A phenylalanine on a β-strand sits in the middle of this binding site, with helices on either side. It belongs to a STAS/SEC14 domain-containing protein from Aquimarina, the target for a 90-residue minibinder. Every structure and outcome here is a computed prediction, untested by experiment.

The target: MKETQLSYCHLTFKESHAILVMYEGSAITIENAKEITALLDEFYQGRKFVFITHRKYGHDIDLDVYKGKILKNMIGFAIVSNNPDEVERAVKEQSLWNEAFTFFTTLEEAENWASSFFD

The starting binder: LKVEVPRSKAGKIAKALFPYLKDLFKEPIESENASFIIEVSESEEEGFKDIDIRAYRFDENGDVVPFEEGEELIEENRGDILEIVERVLN

Predicted starting complex, target first:
Amino acid sequence: MKETQLSYCHLTFKESHAILVMYEGSAITIENAKEITALLDEFYQGRKFVFITHRKYGHDIDLDVYKGKILKNMIGFAIVSNNPDEVERAVKEQSLWNEAFTFFTTLEEAENWASSFFD
Amino acid sequence: LKVEVPRSKAGKIAKALFPYLKDLFKEPIESENASFIIEVSESEEEGFKDIDIRAYRFDENGDVVPFEEGEELIEENRGDILEIVERVLN
Repeated sequence: MKETQLSYCHLTFKESHAILVMYEGSAITIENAKEITALLDEFYQGRKFVFITHRKYGHDIDLDVYKGKILKNMIGFAIVSNNPDEVERAVKEQSLWNEAFTFFTTLEEAENWASSFFD
Repeated sequence: LKVEVPRSKAGKIAKALFPYLKDLFKEPIESENASFIIEVSESEEEGFKDIDIRAYRFDENGDVVPFEEGEELIEENRGDILEIVERVLN
């Protein structure tokens, strides 16, 4: 397990899944999405993994980030949130994503889901 | 559509449902600009999780709205969905 803190987020890298937490008041932009993608690429080095974004705080997302580089080895995408507004935003995000995509209200459930891809 | 499942199986069930639902929604996605969401949440009963499957579409302004015909499609195929759930539970 590796942890990395950037000025706008905390990243946890586990063997087969990564967890992103954007800090309060931050936004996912084209620039920081490229930085996060590069860190994921460096850690996993082509190994299959599931990406989990744990939305503990409200933040904006420039949906154009989904038009950029998408790692082929990211085989699942999970959103974790208790905010109903995040479900509606997830619909837009799911429409831009072609692999497994699921919404969870707890991190535990998302991690259990992620593990199911590797057993 | 909403099903209650054991906590220990919720992830596997959600994983198994996704390809089925993607196939089921192939035509509505193309013809109605539709989408679906699988949501896993806490159940009122301890040791269980709720898996909710909802249908949405984008209206003419690009806004996300409920998709009644998609909800009906999901319900019409409840038997197949529950069969997938049962298979994972066994």

That phenylalanine is the target's F103, and the binder's second strand pairs with it, backbone to backbone. The binder's first helix reaches target residues including F101 and F117, while its third and fourth strands cover the target helix carrying V91. Below, residues numbered 64 or lower are the binder's, and those from 87 up are the target's.

Each variant is built on, and compared with, the best design so far, called the reference. At first that is the starting binder.

Is S35A expected to raise binding?

Prediction: It isn't; binding is about flat. On the second strand, S35 hydrogen-bonds to the target's Q94, whereas alanine only grazes Q94 and V91. The binder's V64 also picks up a contact with E88. The hydrogen bond seems to be worth little, perhaps because water serves as well. The reference keeps its serine.

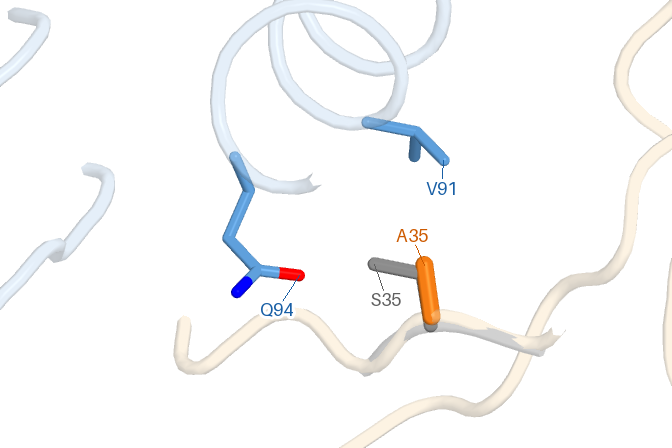
S35A beside target V91 and Q94, with the old side chain in gray, the new one in orange and target residues in blue. In every panel, a dashed line is a polar contact in that particular model; the discussion ignores those that don't recur across predictions.

Does E42R+Y56K+F58D improve modelled recognition of the target?

Prediction: No, recognition worsens sharply. In the reference, E42 rests against the target's T106, and the third-strand rings Y56 and F58 cover V91, with F58 also reaching K92 and S95. The variant cannot be placed reliably, so its contacts are unknown. Surrounding a hydrophobic valine with charges is a plausible problem, but the three mutations cannot be separated.

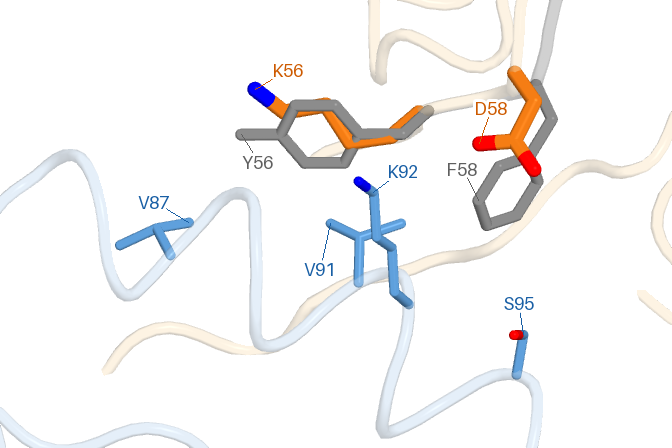
F58D and Y56K, overlaid on the reference's pose, with target V87, V91, K92 and S95.

Does G11T+S41L+V64F cost us any predicted binding?

Prediction: Yes, a great deal is lost. Beforehand, G11 in the first helix skims the target's W113 and S116, S41 on the second strand meets T105, and V64 on the fourth lies against V91 and K92. Afterwards, no dependable arrangement emerges. All three replacements are larger, so crowding is a reasonable guess.

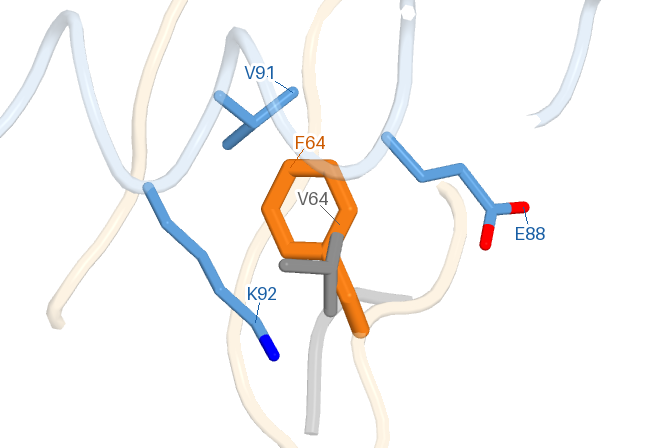
V64F, overlaid on the reference's pose, with target E88, V91 and K92.

Is E39V something I'd regret ordering, going by computed binding?

Prediction: No, it improves binding. Both glutamate and valine lean on the target's F103 from the second strand. Nearby, the binder's I37 trades its contact with Q94 for one with F103. Valine favors β-strands and offers the ring an uncharged surface, either of which could explain the gain. This variant becomes the reference.

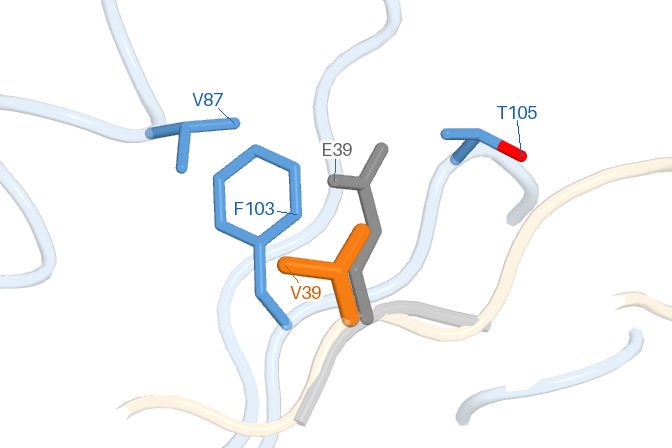
E39V with target V87, F103 and T105.

Does I38S raise predicted binding?

Prediction: It doesn't; it lowers it severely. Serine preserves the second strand's backbone hydrogen bonding to the target's F103, but gives up isoleucine's packing against T102. Strand pairing alone appears insufficient without a substantial side chain to back it up.

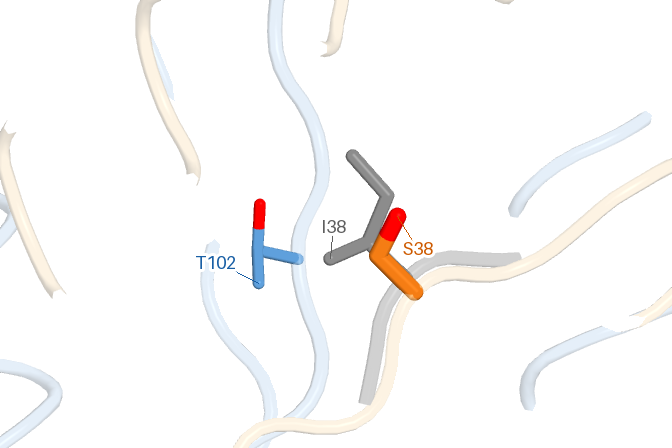
I38S with target T102.

Should we expect better recognition from F18R+F58W?

Prediction: No, recognition becomes far worse. From the first helix, F18 lies across the target's E99, A100 and F101. Arginine keeps A100 and hydrogen-bonds to Q94 and the E99 backbone, but leaves F101. W58 retains the partners F58 had, and the binder's G62 and V64 add contacts. Swapping the ring at 18 for a charge looks the likelier cause, though it is not tested alone.

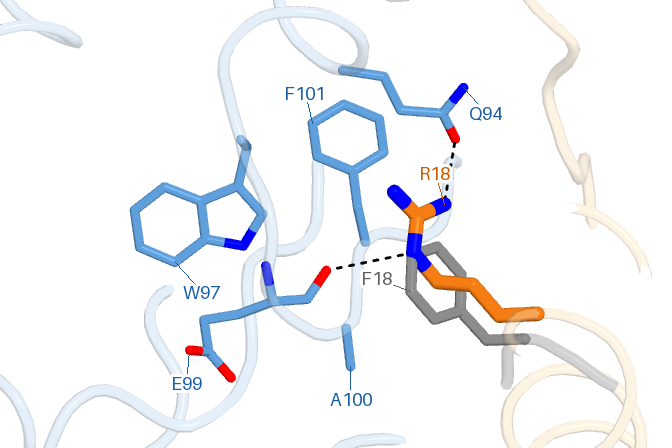
F18R with target Q94, W97, E99, A100 and F101.

Does F58V cost anything in modelled binding?

Prediction: Yes, binding drops. Phenylalanine spans V91, K92 and S95 on the target helix, while valine only just reaches K92. A new hydrogen bond from the binder's G62 backbone to K92 does not make up the difference. Being hydrophobic is apparently not enough at this third-strand position without the reach of a ring.

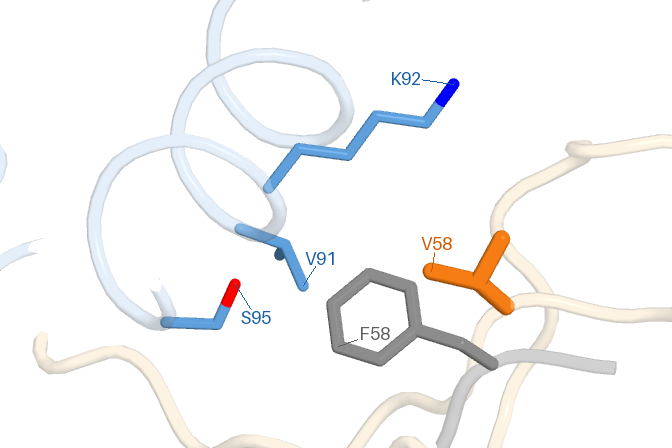
F58V with target V91, K92 and S95.

Would I regret ordering F36S+E42H, as far as predicted binding goes?

Prediction: Probably; binding gets much worse. Both mutations lie on the second strand. Position 36 only brushes the target's Q94 either way, and histidine sits more closely against T106 than this reference's E42 does. The binder's I37 does lose F103, but the contacts explain little of so large a drop. F36 may help support the binder's own fold.

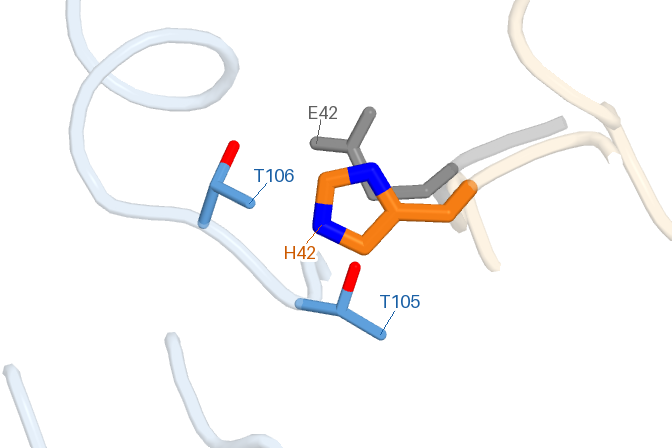
E42H with target T105 and T106.

Does V40S+V64H raise computed binding?

Prediction: It doesn't; binding falls steeply. Serine keeps the backbone bonds to the target's F103 and T105, still touches F104, and hydrogen-bonds to E109 where valine packed against it. H64 keeps V91, leaves K92 and hydrogen-bonds to E88. Elsewhere K49 gains a bond to T105, but the binder-to-target pairs I37–F103, S41–T105 and K12–D119 disappear. The new polar contacts seem poor compensation for two hydrophobic valines.

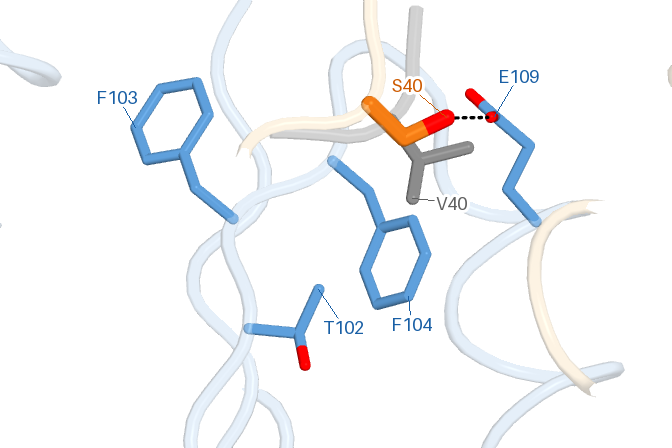
V40S with target T102, F103, F104 and E109.

Does A14R+F36S confer better predicted recognition?

Prediction: No, recognition deteriorates badly. In the reference, the first helix's A14 lightly touches the target's T102 and W113, as F36 does Q94. The variant yields no trustworthy complex. Arginine may not fit where alanine does, but F36S has already appeared in one poor variant and could be responsible too.

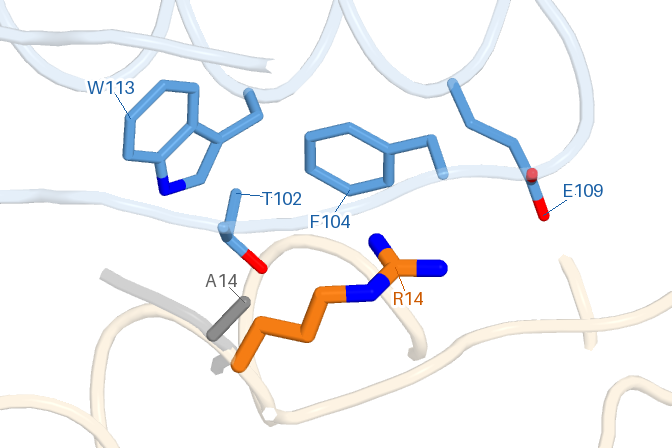
A14R with target T102, F104, E109 and W113.

Is there an expected binding cost to A14G+E42R?

Prediction: Yes, a large one. A14 and E42 make only glancing contacts, the latter with the target's T105 and T106, and the variant's placement is too uncertain to show what replaces them. Glycine could loosen the binder's helix. E42R, also present in an earlier large loss, remains a suspect as well.

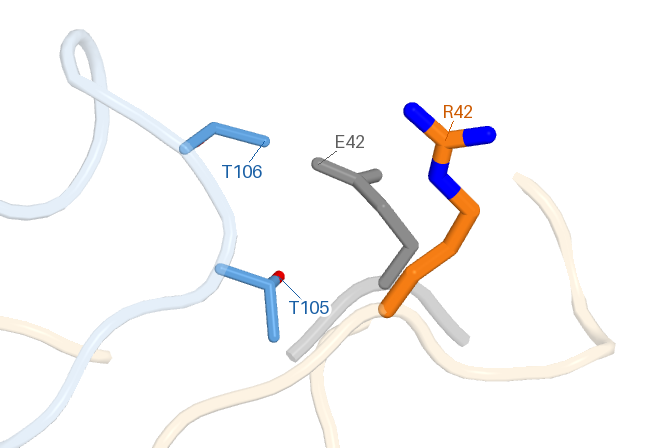
E42R with target T105 and T106.

Is R7L+K15A an order I'd regret, judging by modelled binding?

Prediction: Probably; binding gets worse. In the first helix, leucine settles against the target's E109, which R7 scarcely reaches in this reference. Alanine keeps F117 but loses K15's packing and hydrogen bond with S116. The binder's K49 also loses its salt bridge to E109, and I37 loses F103. Shortening K15 may remove a useful anchor, although the pair leaves that unproven.

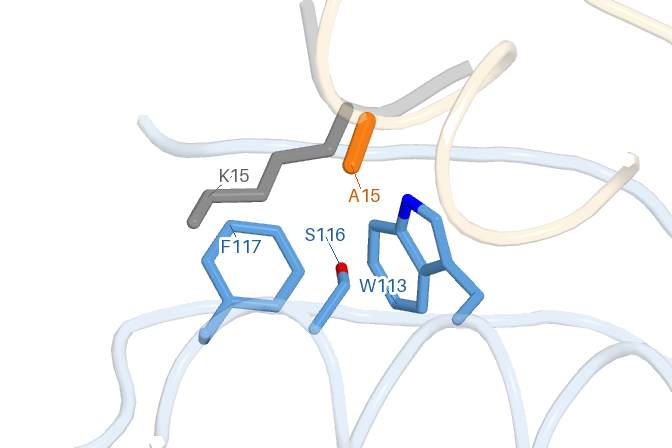
K15A with target W113, S116 and F117.

Is R7K+K12R+I37L predicted to raise binding?

Prediction: It is. The two helix mutations preserve both charge and contacts: position 7 still grazes the target's E109, and position 12 still forms a salt bridge with D119. On the second strand, leucine keeps A90, V91 and F103, lets go of V87, and adds Q94 and F101. Its different branching may better fill the space between target helix and strand, but the gain belongs to the trio. All three join E39V in the reference.

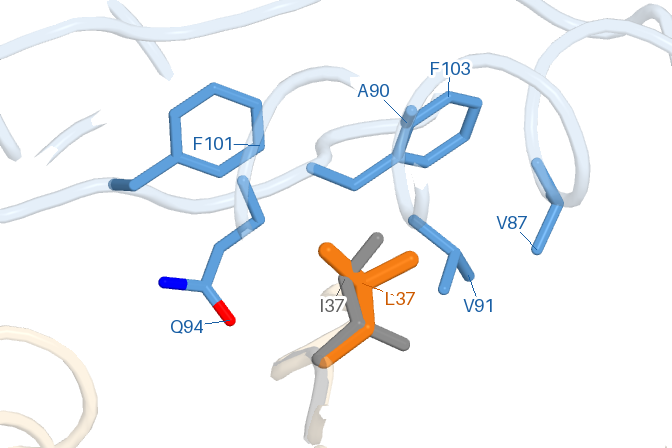
I37L with target V87, A90, V91, Q94, F101 and F103.

Does R12G improve computed recognition?

Prediction: No; recognition is essentially unaffected. The salt bridge to the target's D119 vanishes, leaving glycine in faint contact with S116. D119 ends the target chain, where mobility and water may make a charge pair worth little. R12 stays in the reference.

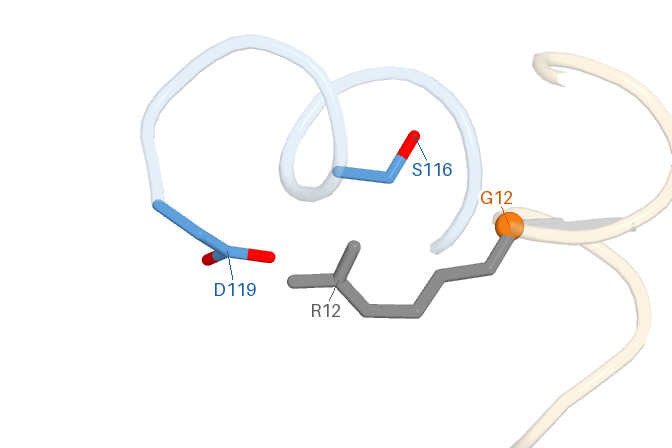
R12G with target S116 and D119.

Does S8E+K49A cost us anything in predicted binding?

Prediction: No, it gains binding. Position 8 in the first helix has no consistent target contact before or after. On the third strand, K49 rests against the target's E109, which alanine hardly reaches. These contacts don't explain the improvement, which might arise within the binder itself. Both mutations enter the reference.

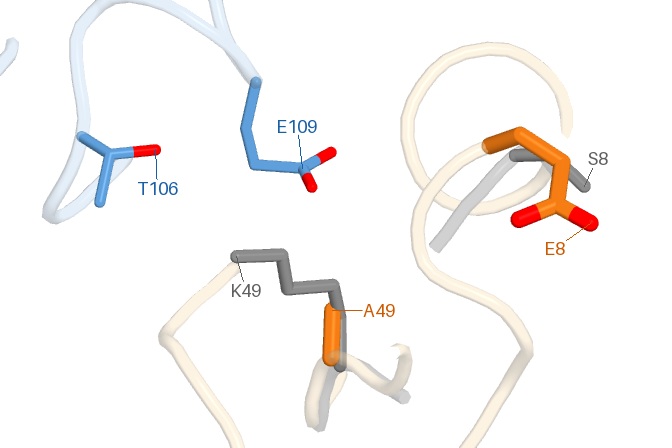
K49A and S8E with target T106 and E109.

Would I regret ordering Y56W, in terms of expected binding?

Prediction: Not really; binding is about unchanged. Tryptophan covers the target's V91 from the third strand, just as tyrosine does. Either ring seems adequate, and the larger one finds no new partner. The reference retains Y56.

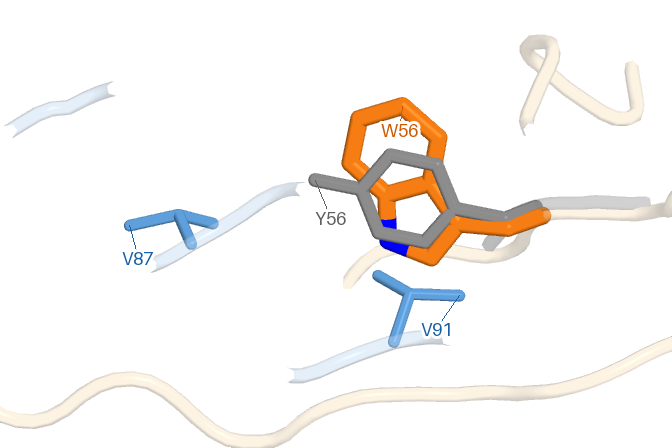
Y56W with target V87 and V91.

Does R12T+A14N+F18Y raise modelled binding?

Prediction: It doesn't; it lowers it greatly. Along the first helix, T12 loses the salt bridge to the target's D119 and most of its contact with S116. N14 presses against T102 and W113, hydrogen-bonding to the former. Y18 keeps phenylalanine's partners and adds hydrogen bonds to Q94 and the E99 backbone. The binder's E42 also ends up near the like-charged E108.

Since glycine is tolerated at 12, suspicion falls mainly on 14 and 18. Their new polar groups may cost more to accommodate than their hydrogen bonds repay.

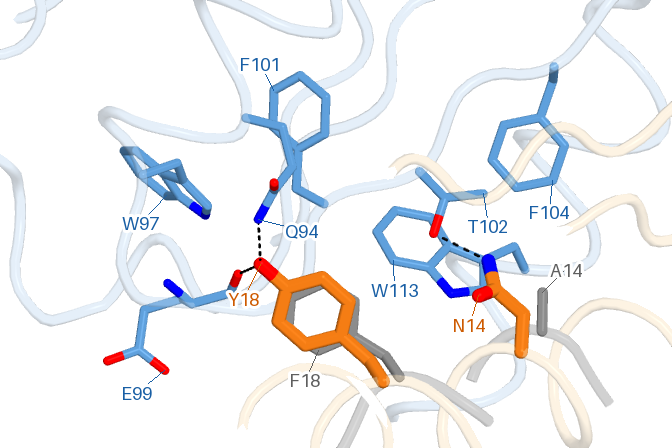
F18Y and A14N with target Q94, W97, E99, F101, T102, F104 and W113.

The best design overall is therefore R7K+S8E+K12R+I37L+E39V+K49A. It is predicted to be far better than the starting binder, with a confidently modelled interface.

Its sequence: LKVEVPKEKAGRIAKALFPYLKDLFKEPIESENASFLIVVSESEEEGFADIDIRAYRFDENGDVVPFEEGEELIEENRGDILEIVERVLN

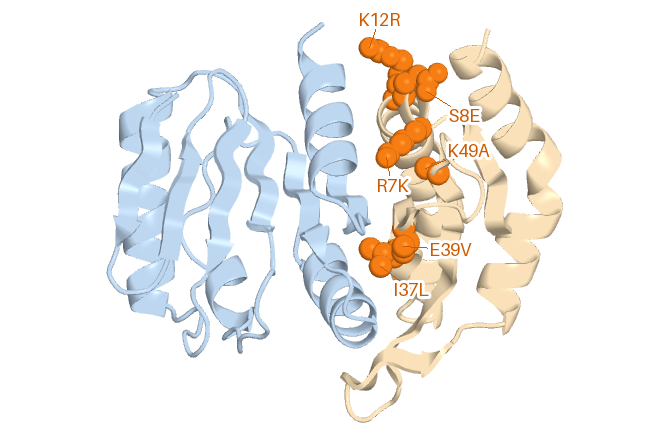
The whole final complex, with the target in pale blue, the binder in pale orange and side chains that differ from the start as orange spheres.

What does this target want from a binder? The predictions favor a strand that pairs with the target's F103 and T105 and carries hydrophobic side chains: leucine at 37, isoleucine at 38, and valines at 39 and 40. Single mutations support this most directly at 38 and 39. Over the target's V91 helix, they favor a far-reaching ring at binder position 58 and accept tyrosine or tryptophan at 56. Evidence from combined mutations also suggests keeping the binder's small A14, long K15, nonpolar F18 and compact V64, along with F36 and E42.

The hydrogen bond at binder position 35 and the salt bridge at 12 look dispensable, and the best design does without lysine at 49. What the predictions discourage is shrinking the central hydrophobic side chains or making them polar or charged, even when doing so adds hydrogen bonds.